Student: The target is a bacterial DksA/TraR C4-type zinc finger domain-containing protein: MTAQELDLLKEKLLALRQDVFQRLRRLDDDWQELAEKDTEFEEEAQKAGLSELNALLDEREKEEIEAIDRALDKMDAVQYGKCEGCGEPIPLPRLLALPAARFCLACGAKAEEKSRIPPALP
The starting design is a 67-residue minibinder: RRRQIRELLRRALERIHRARQFALEAKLRAADEGDLELIEEIDRQLQERIDEIFREYRRKVRAVKSQ

Structure prediction before any mutation:
């Protein structure tokens, strides 16, 4: 992996991380706007705002942040792009599709066998 | 009123999650074929879809507040 490719993937990881917080910020702005225009909602929105944001940070968002931070740590340790199952390089197209990928295709399939298979999408 | 807005929020977040999962599966298929241009196009389309979901959410919230 070239230094330029690594820089691109680092920028993608940082952008993905920021995107999670931007989604939460857009939702918080909507709640604040609601509170400013309705006194009854103002009191309920303030109390529910923090609670609602915590409830909306579901397991998936938390897992995404943890995966991104793990990948960034691997870049600092010069370990990024190595499959955690076999040590072989993860192909660049796979890293471009999933910058926080931990496994190559084969090891990723084994990891899925040991964990719950996700339900079918739409 | 407040219950309606919370439900709109939950639905918007679920729609975003489903769109991200669908896009991820499509990107991984494109990656298996080495189609880097398709990966970038899928990411662009995903961002447009997420923005649309937020706009629809905001519109519905404003309609509820106007009642």
Where do they meet?

Tutor: The binder's two helices lie across target L27, W31 and L56, amid charged residues such as target R23, R26, D30 and R60. The ends flanking the binder's turn reach target P93 through L98. Every structure, gain, loss and tie here is computed, not measured.

Student: What happens with R20Q and R58E?

Tutor: A predicted gain, so this candidate becomes the parent. In the first helix, R20 pairs with target E64 but sits near the positive target R23; glutamine only grazes them. In the second, position 58 trades a salt bridge with target D30 for one with target R26, despite D30's like charge. Fewer positive charges near the target's arginines may help.

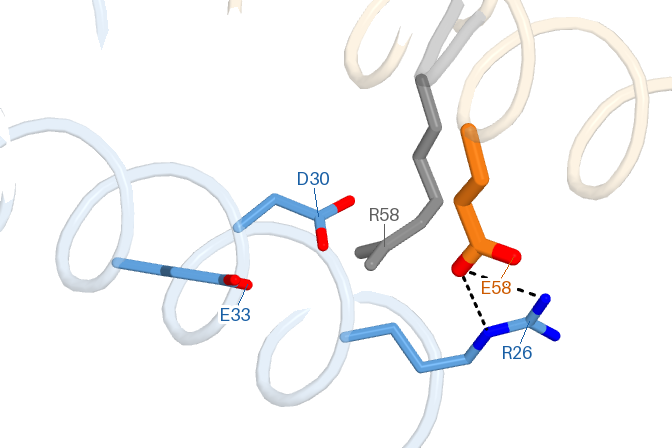
R58E beside target R26, D30 and E33, with the old side chain gray, the new one orange and target residues blue. In every panel, a dashed line is a polar contact in that particular model; the description keeps to bonds found in a majority of the models.

Student: And F22K with A31T?

Tutor: That candidate is far less likely to bind, by the model, and is dropped. F22 has no lasting target contact, while A31, late in the first helix, rests against target P93. No reliable pose emerges, so crowding by threonine is only a guess.

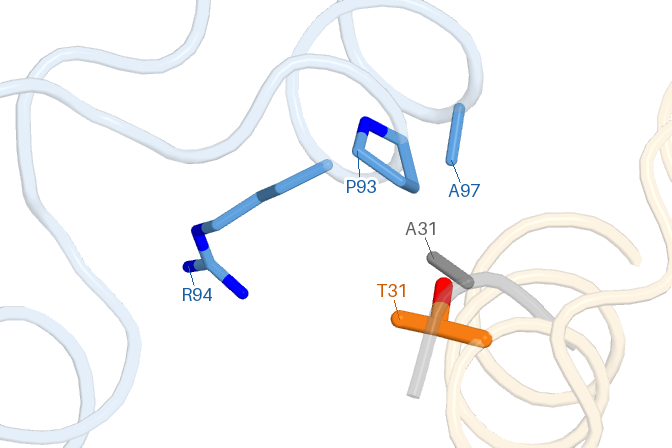
A31T laid onto the parent's pose, near target P93, R94 and A97.

Student: How about I5E with R6Q?

Tutor: The predicted loss is large, and the parent stays. Early in the first helix, I5 lies against target W31 and L34, and R6 pairs with target E52. The candidate cannot be placed confidently; a charge against that greasy patch could be costly, as could the missing salt bridge.

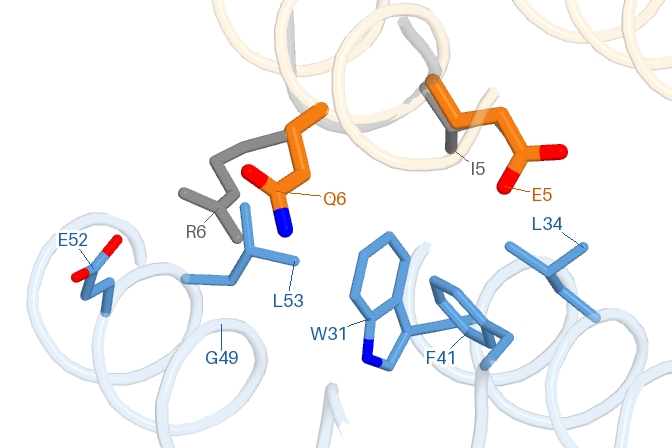
I5E and R6Q laid onto the parent's pose, near target W31, L34 and E52.

Student: What does R2K do?

Tutor: The prediction is essentially unchanged, so it is not kept. Lysine loses arginine's contact with target W31 but still touches target F41 and pairs with target E44. Either positive side chain seems adequate.

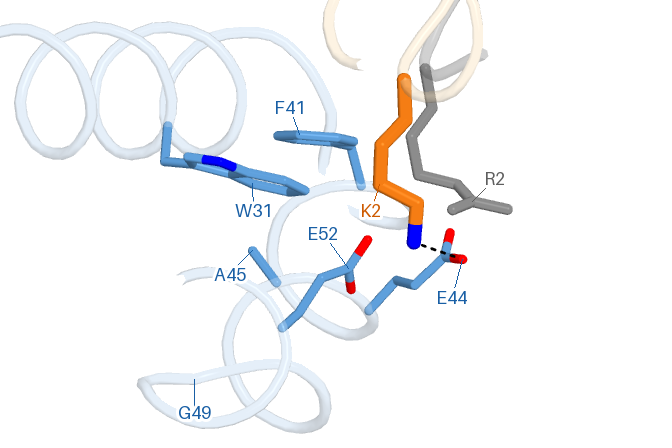
R2K with target W31, F41 and E44.

Student: And L13R?

Tutor: A large predicted gain makes this the new parent. Leucine, in the first helix, sits against target L56 and L57. Arginine hydrogen-bonds to the target's backbone at L56, lies along its D58 and forms a salt bridge with its E61. Its long reach and charged tip probably suit this acidic spot, even though binder R6 loses its salt bridge.

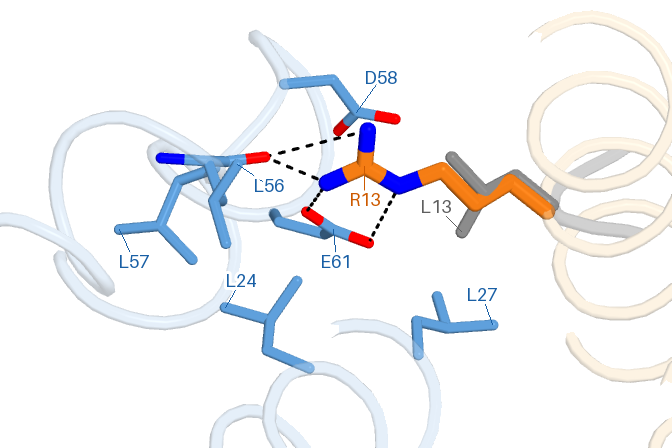
L13R with target L56, L57, D58 and E61.

Student: What about D32E with F54R?

Tutor: By the model, it is much less likely to bind, and we discard it. Position 32 touches target L105 either way. F54, in the second helix, covers target R23, R26 and L27; arginine keeps only R26, placing two positive charges together. That looks the likelier culprit, though the edits are not separated.

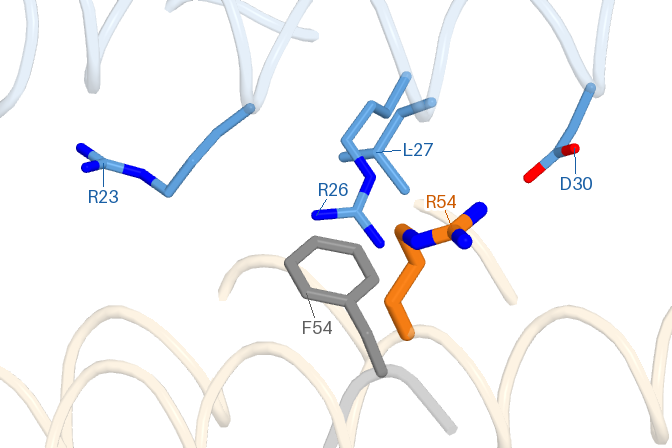
F54R with target R23, R26 and L27.

Student: R2H with I39T?

Tutor: These bring a predicted loss and are left behind. Position 2 moves from target L34 to K37. In the second helix, I39 rests on target A97, a contact the smaller, polar threonine does not hold. Either edit could be responsible.

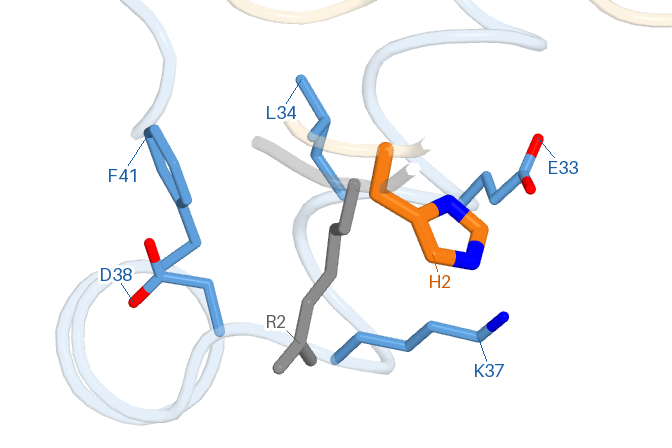
R2H with target L34, K37 and D38.

Student: How do L9W and L28F fare?

Tutor: The model makes this candidate less likely to bind, so the parent stands. Tryptophan keeps leucine's contact with target L27 but loses target W31. F28 adds target A97 and L98 to the contact with target R94. The rings may fit the first helix's face poorly; touching more residues guarantees nothing.

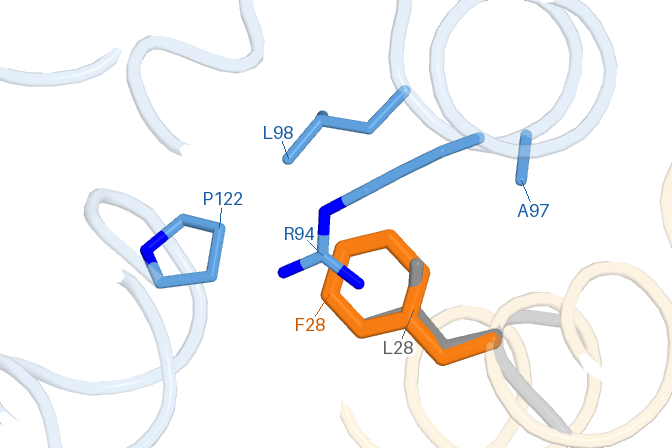
L28F with target R94, A97 and L98.

Student: And Y57F?

Tutor: It gives a large predicted loss and is rejected. Both rings lie against target L27 from the second helix, but the pose moves, separating binder I16 from target R23 and binder E58 from target R26. Only a hydroxyl is removed, so it seems to matter, although the parent's contacts do not show why.

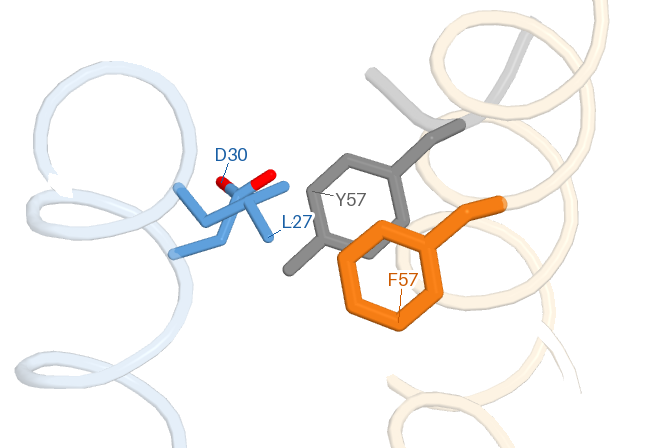
Y57F with target L27 and D30.

Student: What of H17N with L24Q?

Tutor: The pair is a predicted loss and is not carried forward. N17 keeps histidine's contact with target R60 and adds a hydrogen bond, while position 24 still meets target L98. A polar glutamine may suit that leucine less well, but the contacts do not settle it.

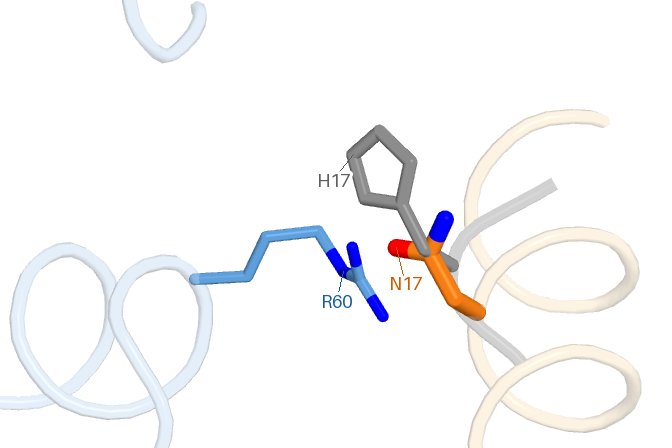
H17N with target R60.

Student: R13W with L36V?

Tutor: This candidate is far less likely to bind, by the model, so neither edit stays. Tryptophan touches target L27, L57, R60 and E61, but gives up arginine's backbone hydrogen bond and salt bridge. V36, early in the second helix, retains target P93 and L96. I suspect the lost polar bonds.

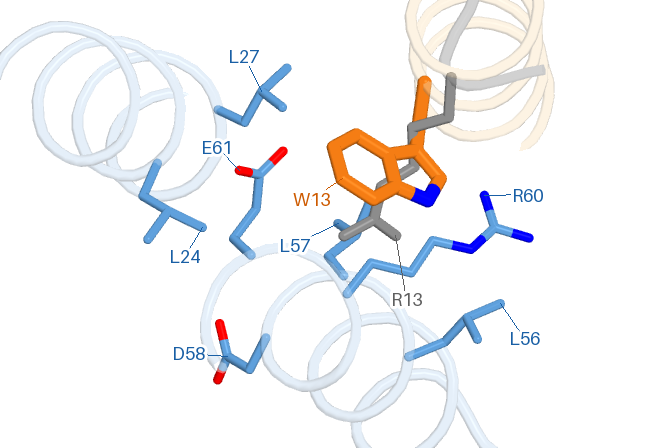
R13W with target L27, L56, L57, R60 and E61.

Student: What does A31I do alone?

Tutor: The predicted loss is large, and alanine stays. Isoleucine meets target A97 instead of P93, and binder L28 leaves target R94. There seems to be little room for a branched side chain, which also fits the threonine candidate.

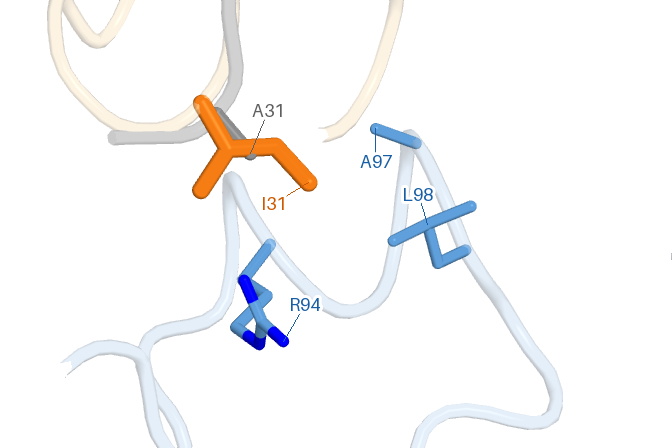
A31I near target R94, A97 and L98, with the parent laid onto the new pose.

Student: And E14D with F54L?

Tutor: This one is more likely to bind, by the model, and becomes the parent. E14 has no stable partner, whereas D14 forms a salt bridge with target R60. L54 keeps target R26 and L27, while binder I50 takes up target R23. Binder Y57 also gains a hydrogen bond to the target's backbone at L27, and binder K65 pairs with target D29. The new salt bridge or a better fit could explain it.

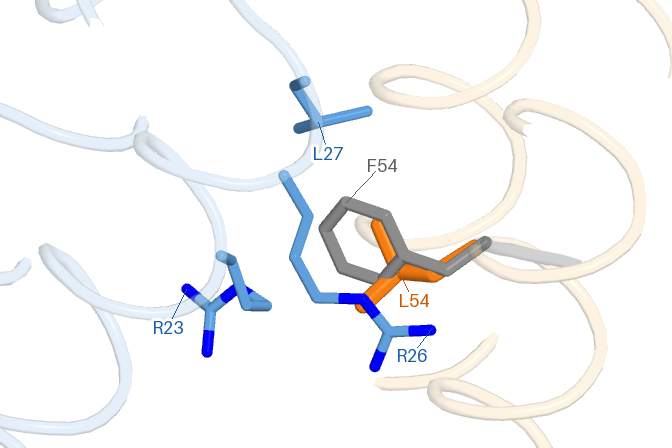
F54L with target R23, R26 and L27.

Student: How about L28I with E58Q?

Tutor: The prediction comes out about level, so the parent is retained. The pose shifts, and position 28 moves from target R94 to L98. Q58 hydrogen-bonds to target R26 in place of the salt bridge, suggesting that a neutral partner can serve, unless the edits offset each other.

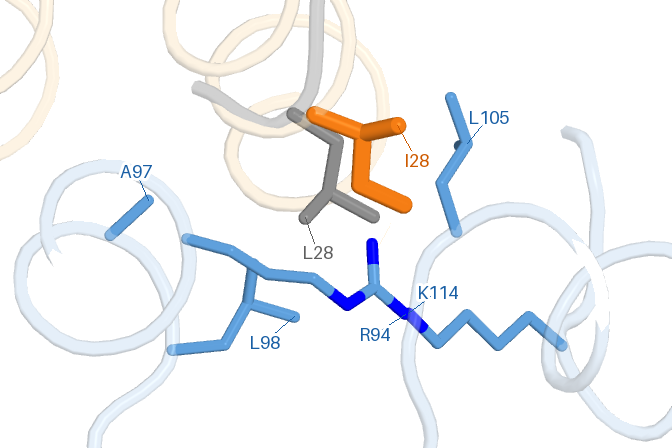
L28I with target R94, A97 and L98.

Student: R13K with A31P?

Tutor: A large predicted loss rules them out. No trustworthy pose remains. Lysine may not reproduce R13's bonds to target L56, D58 and E61, but proline could distort the helix facing target P93, so lysine cannot be judged alone.

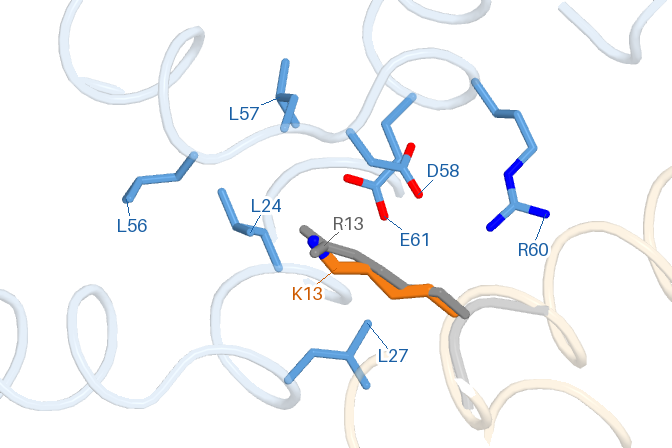
R13K laid onto the parent's pose, near target L56, D58 and E61.

Student: And Q20R?

Tutor: There is no real predicted change, and glutamine stays. Where Q20 only brushes the target, arginine regains the salt bridge with target E64 and the like charge beside target R23, which may cancel. This hints that R58E drove the earlier gain, though the parent has since changed.

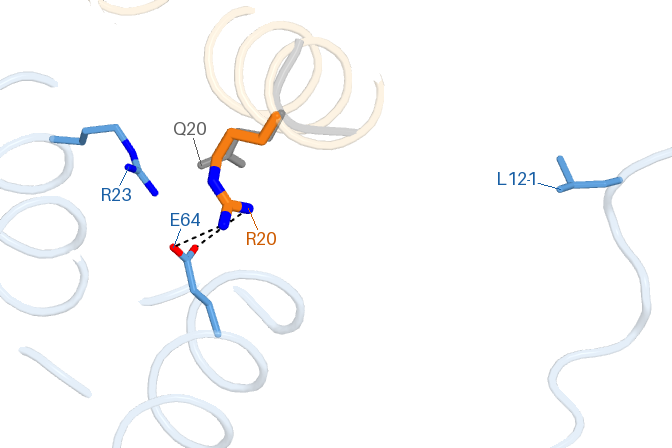
Q20R with target R23, E64 and L121.

Student: Which design is best overall?

Tutor: The one carrying L13R, E14D, R20Q, F54L and R58E. It is far more likely to bind than the start, by the model, and its predicted interface is confident.
Its sequence is: RRRQIRELLRRARDRIHRAQQFALEAKLRAADEGDLELIEEIDRQLQERIDEILREYERKVRAVKSQ

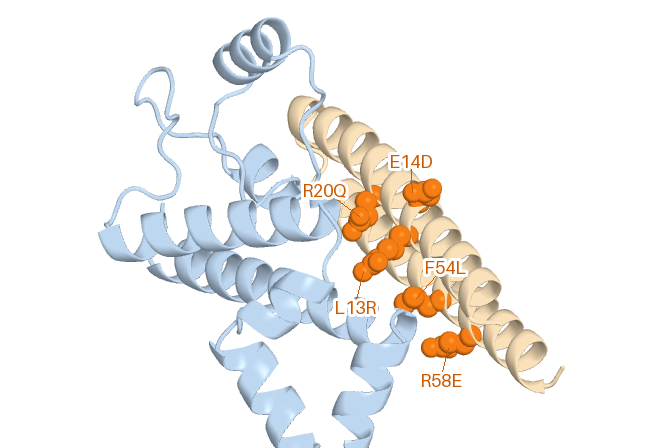
The final complex, with the target pale blue, the binder pale orange and side chains that differ from the start as orange spheres.

Student: So what does this target want from a binder?

Tutor: The clearest evidence comes from single edits. The predictions favor arginine at binder position 13, reaching target L56, D58 and E61; tyrosine at 57, against target L27; and a small alanine at 31, against target P93.

Paired edits suggest aspartate at binder 14 for target R60, a hydrophobic residue at 54 over target R26 and L27, and glutamate or glutamine at 58 for target R26. They also support keeping the binder's nonpolar contacts: L9 with target L27, and L24, L36 and I39 with the target's P93 to L98 patch. Binder position 20 accepts glutamine or arginine, and position 2 arginine or lysine.

The predictions argue against enlarging binder position 31 or removing Y57's hydroxyl and, less firmly, against added positive charge beside target R26, bulky rings at binder 9, 13 or 28, and polar replacements for the nonpolar contacts.